Side-chain changes in a minibinder against a Flavobacterium Imm33-like protein

The target is an Imm33-like domain-containing protein from Flavobacterium: MEWNIFEKEQKEICKKYNLEWNSVNENSMLAVNDSLFLNIEPINGLRHNRNGNIEGWYIWSGDEIPHDEENFFKSIHIYHLIDSKPEILKYLGLPVGYRFQIDSKKYEDIWFDEKVANV

The starting design is a 93-residue minibinder: NNSSSDPNSPNGKLAAALIEELLEELRASGEVEGMSEEEIYKLVHNEIKKMLAEAYKALRKTTDPEEREELEAEIAVLRRAASDAFVMAVAAQ

Here is the predicted structure of the unmutated complex.
């Protein structure tokens, strides 16, 4: 039930931008950085191809550029975002190759990046 | 951006142009000789961060609605450019 609410919001975002909804399983994993949970804005996301149980989502905030991607991004289950960062969940239905940038003041930028789609 | 079907929004095009201008300036200066692509994009990202800080400072001081709208539009371009420079730096690692 609760996850179905976020799926409805994902479909609404996809409809707004004339995109096909690309579902994610709440029990799958994605990549985040630590700053995401420190309320640092804007929040950025991009979607690479899925790899097994790991969705290709990378979501970050802050102005640090990593020296090492593996130590910068940590995998979490998507259901952890329900309580910690529910505002992200509606964007997770965007197709592979899509990026978003949002903040708490209604800023929303969504676009396709060919380089992201080809990874 | 309200163009749902355009993969490169107006902000995306302006951000790309800004990044290219900053890259040209850095390369022409000679200060980046011997630097990796990653290091160069980190410098681009740092410059965009400075521009963002100045724009936010200006926004705090501006009360005219038209000027505020212009600053908010600039900030949107700079935030997009910062995100793009981040991705370019990480991809170059």
């Amino acid at each position: 039930m609760e996850w179905n609410i976020f799926e409805k919001e994902q479909k609404e975002i996809c409809k707004k931008y004339n995109l096909e909804w690309n579902s994610v399983n709440e029990n799958s994993m994605l990549a985040v950085n630590d700053s995401l949970f420190l309320n640092i804005e804007p929040i950025n996301g991009l979607r690479h191809n899925r790899n097994g149980n790991i969705e290709g989502w990378y979501i970050w905030s802050g102005d640090e550029i990593p020296h090492d991607e593996e130590n910068f991004f940590k995998s979490i289950h998507i259901y952890h975002l329900i309580d910690s960062k529910p505002e992200i969940l509606k964007y997770l239905g965007l197709p592979v190759g899509y990026r978003f940038q949002i903040d708490s003041k209604k800023y929303e930028d969504i676009w396709f990046d060919e380089k992201v789609a080809n990874v | 951006n309200n163009s749902s079907s355009d993969p490169n929004s107006p902000n995306g095009k302006l951000a790309a142009a800004l990044i290219e201008e900053l890259l040209e300036e850095l390369r022409a200066s000679g200060e980046v000789e011997g630097m990796s692509e990653e290091e160069i994009y980190k410098l681009v990202h740092n410059e965009i961060k400075k521009m963002l800080a100045e724009a936010y400072k200006a926004l705090r001081k501006t009360t005219d609605p038209e000027e505020r709208e212009e600053l908010e539009a600039e900030i949107a371009v700079l935030r997009r450019a910062a995100s793009d420079a981040f991705v370019m730096a990480v991809a170059a690692q």

The binder's third helix lies across target strands bearing Trp60, Arg99, Gln101, Asp109 and Trp111. Its second helix meets the target loop around Asp63 and Ile65. All structures and binding outcomes here are computational predictions, and none has been measured. Mutations always refer to the binder, and each mutant is built from and compared with the best design so far.

Asn2Ser with Tyr56Lys is expected to enhance affinity. Neither position touches the target consistently, before or after. Elsewhere, binder Ser9 and Asn11 gain hydrogen bonds to target Asp109 and Tyr107, so the benefit may be indirect and cannot be assigned to either mutation. Both are carried forward.

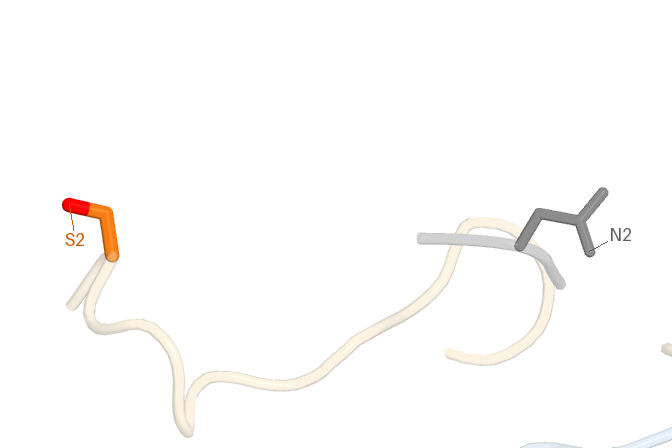
Asn2Ser, with the old binder laid onto the new pose and no target residue near enough to draw; close-ups show old side chains gray, new ones orange and target residues blue. Here and below, any dashes link polar atoms that lie close in one sampled model; the description keeps to bonds found in a majority of the models.

Phe86Trp is strongly disfavored by the calculation. On the third helix, phenylalanine nestles among the target's Trp60, Ile65, Pro66, Phe72 and Phe73. Tryptophan loses Pro66 and Phe72, and second-helix contacts with the target loop also go, suggesting that the larger ring fits this hydrophobic pocket poorly.

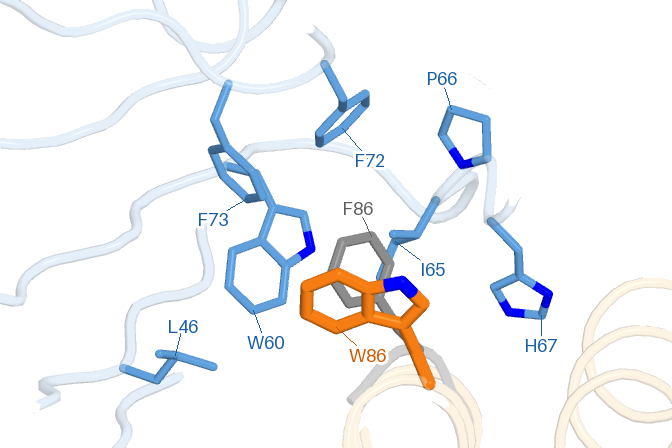
Phe86Trp among target Trp60, Ile65, Pro66, Phe72 and Phe73.

Asp84Tyr is expected to reduce affinity sharply. The aspartate, also on the third helix, forms a salt bridge with target Arg99, which a bulky, neutral ring cannot replace. The mutant has no reliably predicted binding position.

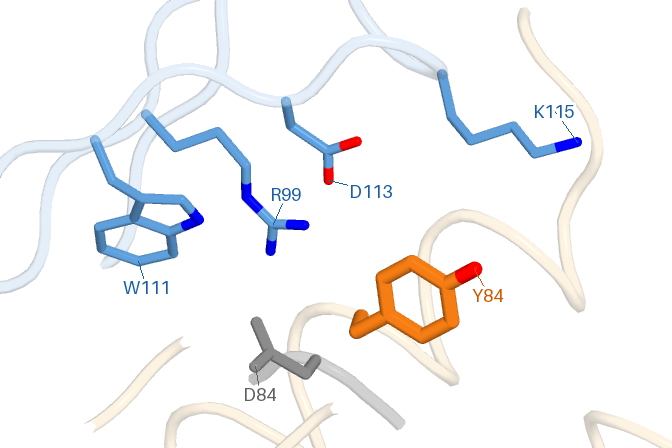
Asp84Tyr near target Arg99, Trp111, Asp113 and Lys115.

The calculation also heavily disfavors Asp84Phe with Val90Ile, and cannot place the binder with confidence. The charge that pairs with target Arg99 is removed again, while the valine resting on target Pro66 is enlarged. The tyrosine result makes position 84 the likelier cause, but Val90Ile is not tested alone.

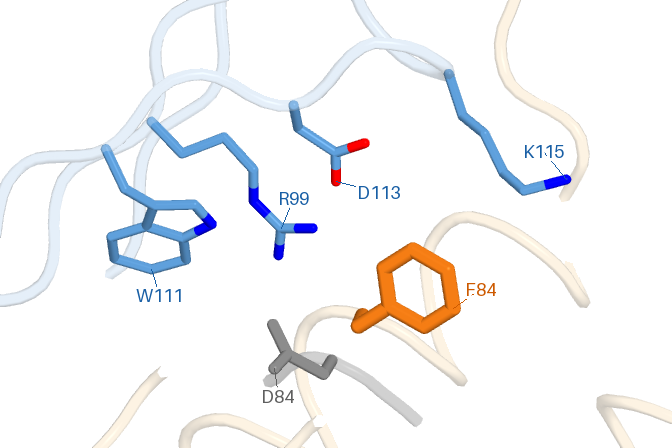
Asp84Phe near target Arg99, Trp111, Asp113 and Lys115.

Arg79Phe is expected to reduce affinity. This third-helix arginine lies against target Pro42, makes a backbone hydrogen bond with Gln101 and pairs with Asp103. Phenylalanine keeps the Pro42 and Gln101 contacts and reaches Tyr107, but that apparently fails to repay the lost salt bridge. Binder Asn11 also loses its hydrogen bond to the target's Tyr107.

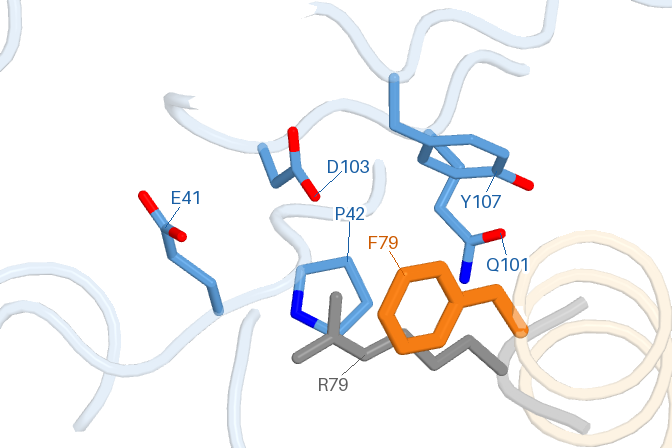
Arg79Phe beside target Pro42, Gln101, Asp103 and Tyr107.

For Lys42Leu, a large reduction in affinity is expected. The second-helix lysine leans on target Ile65, whereas leucine touches His67 instead. Binder Lys49, Ser83 and Phe86 lose their respective contacts with target Asp63, Asn44 and Phe72, so the shorter, branched side chain may unsettle both helices.

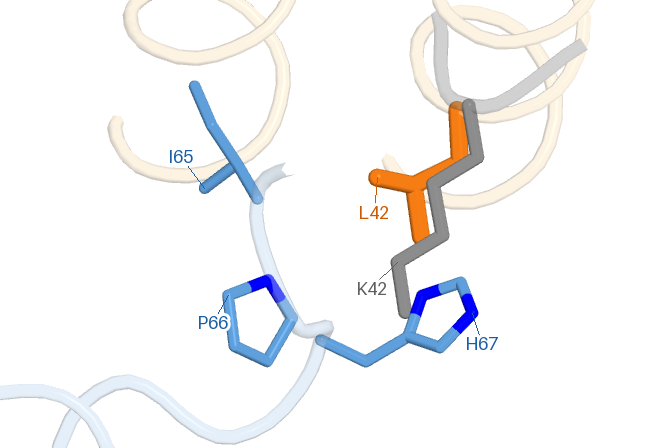
Lys42Leu beside target Ile65, Pro66 and His67.

Arg80Lys with Phe86Trp is strongly disfavored, leaving no dependable model of the complex. Arg80, on the third helix, normally forms a salt bridge with target Asp109 and lies against Trp111. Since Phe86Trp is already damaging alone, this mutant says little about the lysine.

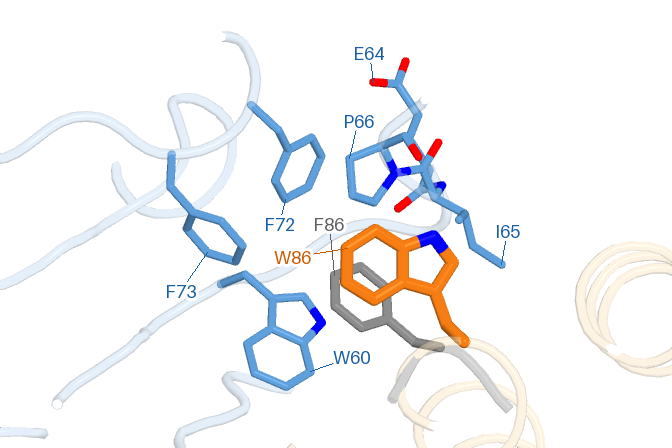
Phe86Trp near target Trp60, Ile65, Pro66 and Phe72, with the mutant laid onto the earlier design's pose.

Ala91Leu is favored by the calculation. Near the end of the third helix, alanine makes no lasting contact, but leucine reaches target Lys115, whose long hydrocarbon stem offers a plausible nonpolar surface. Binder Met88 also meets that lysine, while Val87 and Phe86 gain contacts with target Leu46 and Glu64. Leu91 joins the best design so far.

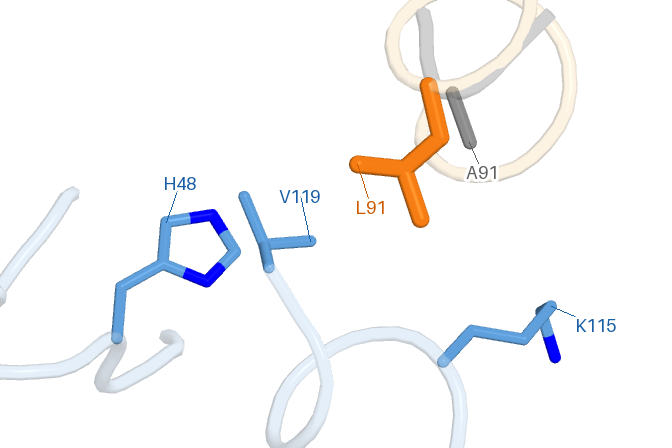
Ala91Leu near target His48, Lys115 and Val119.

Arg79Trp is expected to enhance affinity. The salt bridge to target Asp103 goes, but the indole spreads over the target's Glu41, Pro42, Asp103 and Tyr107 and keeps the backbone bond with Gln101. Binder Ala76 now touches target Tyr107, and Arg80 gains a backbone bond with target Gln101. Broad coverage seems to compensate for the lost charge where the smaller phenylalanine could not. Trp79 is retained.

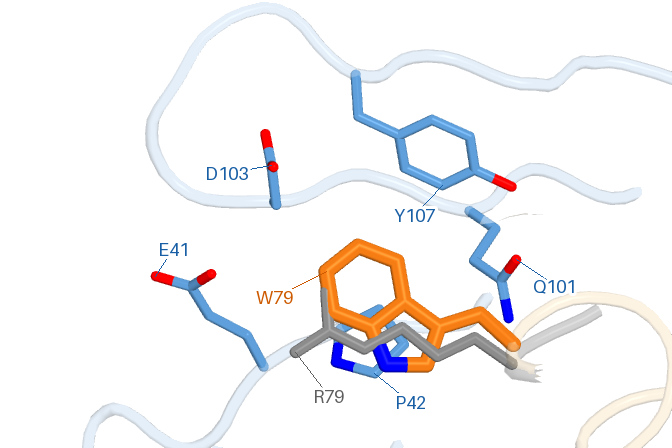
Arg79Trp against target Glu41, Pro42, Gln101, Asp103 and Tyr107.

The calculation disfavors Glu31Asp with His45Glu. Position 31 sits in a loop and has no stable target contact in either form. On the second helix, His45 rests against target Asp63 and Ile65, whereas glutamate hydrogen-bonds to His67. The binder shifts, and its Ala89 leaves target Ile65. Repulsion from the acidic target loop is plausible, although the mutations are not separated.

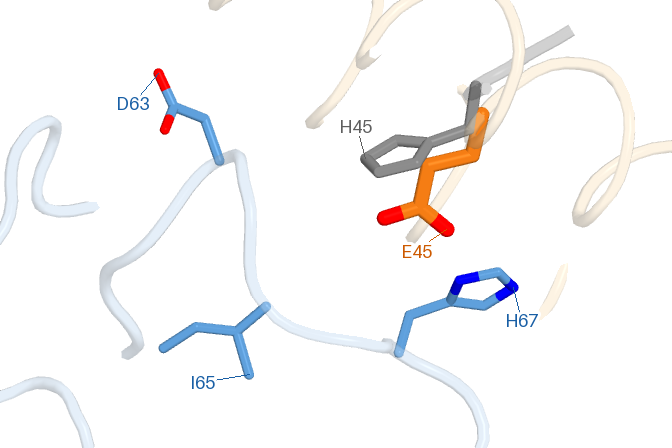
His45Glu near target Asp63, Ile65 and His67.

Trp79Tyr is expected to reduce affinity. Tyrosine keeps target Pro42 and the backbone bond with Gln101, but gives up Glu41, Asp103 and Tyr107. As with phenylalanine, a single ring appears too small to cover this patch.

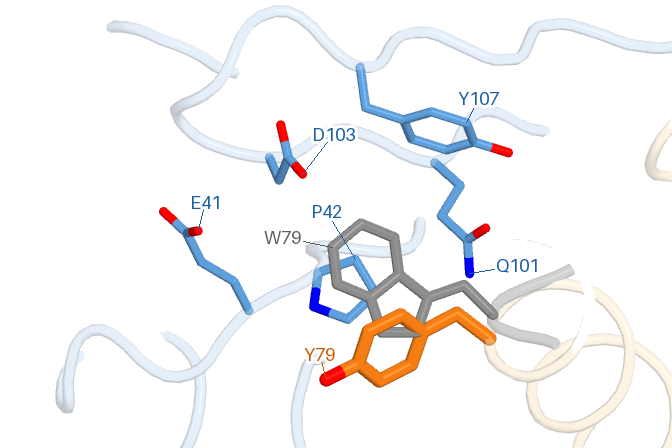
Trp79Tyr beside target Glu41, Pro42, Gln101, Asp103 and Tyr107.

Ser3Lys with Arg80Asn is heavily disfavored, and no trustworthy binding arrangement emerges. Ser3, in the N-terminal loop, only grazes target Tyr17, while Arg80 engages target Gln101, Asp109 and Trp111. Losing the arginine's charge and reach is the more probable cause, though the pair does not establish it.

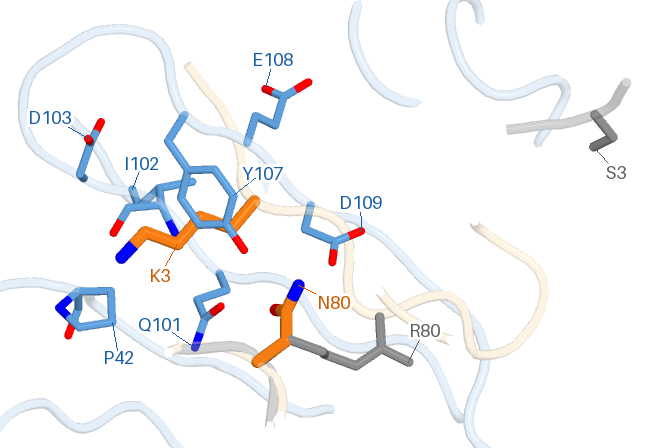
Arg80Asn and Ser3Lys, with the mutant laid onto the earlier design's pose and target Gln101, Tyr107 and Asp109 among the residues drawn.

Lower affinity is expected for Lys42Phe with Phe86His. Phe42 preserves the contact with target Ile65. His86 keeps target Trp60, Ile65 and Pro66 and hydrogen-bonds to Glu69, but loses Phe72 and Phe73. Along the second helix, contact with target Asp63 passes from His45 and Lys49 to Leu52 and Lys56. A polar ring may suit the pocket less well, but either mutation could be responsible.

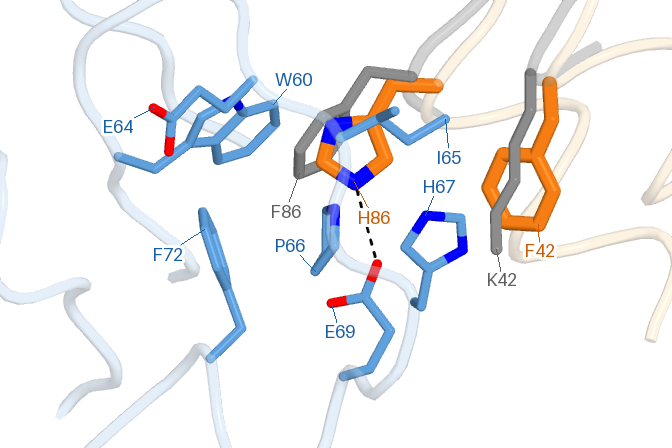
Phe86His and Lys42Phe near target Trp60, Ile65, Pro66, Glu69 and Phe72.

Phe86Tyr is likewise disfavored. Tyrosine holds on to target Trp60 and Ile65 but loses Pro66, Phe72 and Phe73, and binder Ser83 loses its hydrogen bond to target Asn44. Even an added hydroxyl seems hard to accommodate in a pocket that phenylalanine fills well.

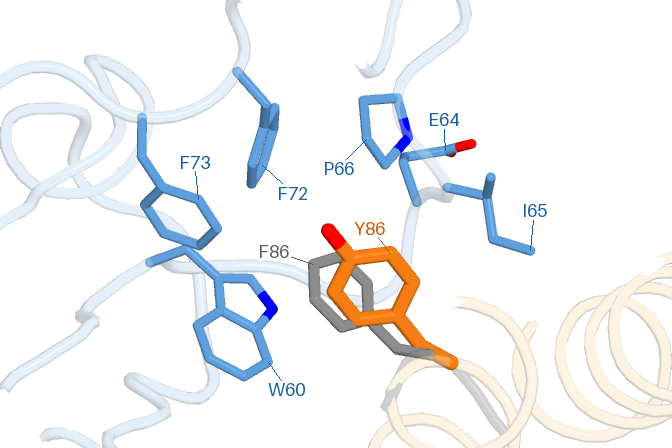
Phe86Tyr among target Trp60, Ile65, Pro66, Phe72 and Phe73.

Arg80Tyr is expected to reduce affinity greatly, with the binder's placement becoming uncertain. A ring could in principle lie against target Trp111 as arginine does, but it offers no positive charge to Asp109.

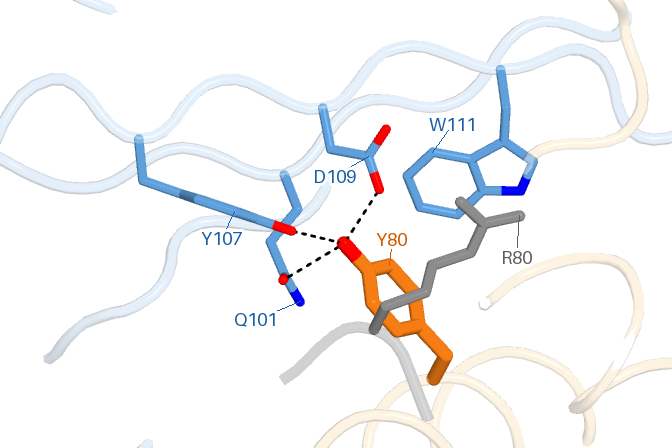
Arg80Tyr near target Gln101, Tyr107, Asp109 and Trp111.

Arg80Thr is also strongly disfavored. The short threonine hydrogen-bonds to target Gln101 but reaches neither Asp109 nor Trp111. The binder moves, gaining contacts through its Asn11 and Gly12 while its Lys42, His45 and Lys49 lose contacts with the target loop. The arginine may therefore help set the orientation of the whole binder.

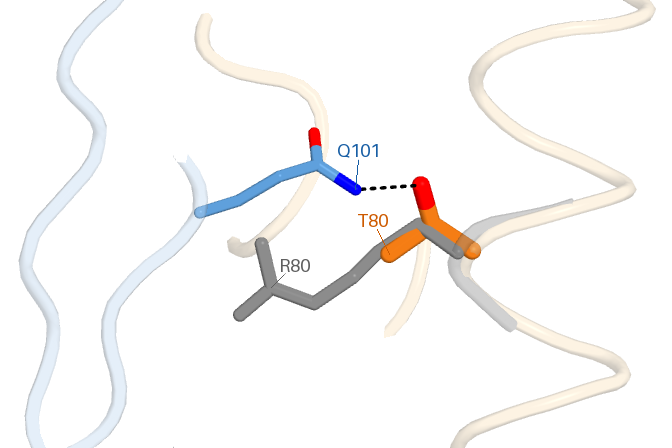
Arg80Thr beside target Gln101, with the old binder laid onto the new pose.

Arg80Lys on its own is expected to cause a large loss of affinity. Lysine retains the contacts with target Gln101, Asp109 and Trp111, and only the hydrogen bond from binder Ser83 to target Asn44 disappears. The contacts do not explain so large a penalty. Arginine's flat guanidinium group may suit the carboxylate and indole in a way that charge alone does not.

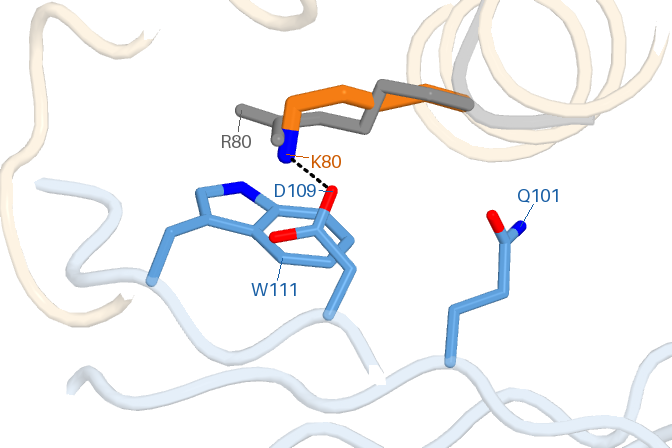
Arg80Lys beside target Gln101, Asp109 and Trp111.

Asp84Glu leaves predicted affinity essentially unchanged. Glutamate keeps the salt bridge with target Arg99 and adds one with Lys115, but remains near the like-charged Asp113, and binder Ser83 loses its bond to target Asn44. Taken with the aromatic substitutions, this suggests that the position needs an acid and tolerates either length. Asp84 stays.

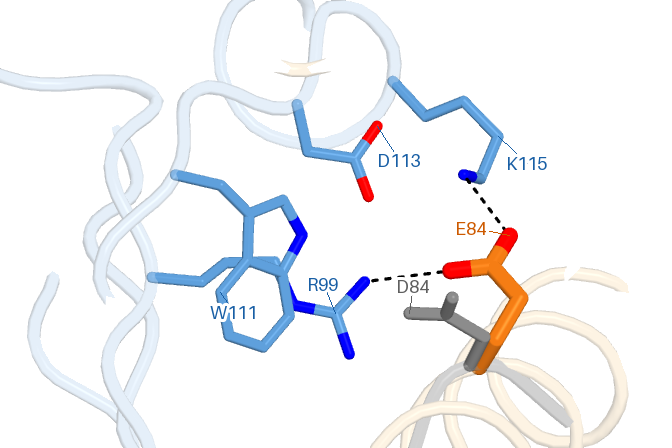
Asp84Glu near target Arg99, Trp111, Asp113 and Lys115.

The best design overall carries Asn2Ser, Tyr56Lys, Arg79Trp and Ala91Leu. Its interface is confidently modelled, and it is expected to bind far more strongly than the starting design.

Its sequence is: NSSSSDPNSPNGKLAAALIEELLEELRASGEVEGMSEEEIYKLVHNEIKKMLAEAKKALRKTTDPEEREELEAEIAVLWRAASDAFVMAVLAQ

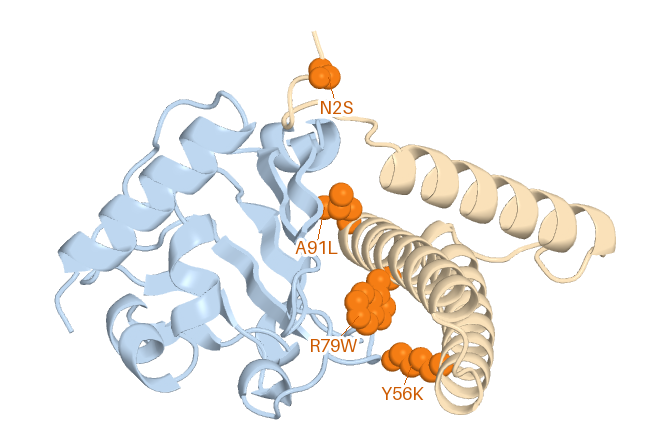
The final complex, with the target pale blue, the binder pale orange and side chains that differ from the start shown as orange spheres.

Against this target, the predictions favor a binder whose third helix carries most of the interface. They favor arginine specifically at position 80, facing target Asp109 and Trp111, and an acid at 84, opposite target Arg99. Phenylalanine at 86 best suits the pocket lined by target Trp60, Ile65, Pro66, Phe72 and Phe73. Tryptophan at 79 covers the patch around target Pro42 and Tyr107, and leucine at 91 extends the interface to target Lys115. Binder Ser83 hydrogen-bonds to target Asn44 and Arg99, while Lys42, His45 and Lys49 on the second helix hold the target loop at Asp63 and Ile65.

The calculations argue against all tested replacements for Arg80, even lysine, and against aromatics at 84, larger or more polar rings at 86, single rings at 79 and leucine at 42. Less certainly, they discourage an acid at 45. Added bulk is favored where it reaches more target surface while leaving the central contacts in place.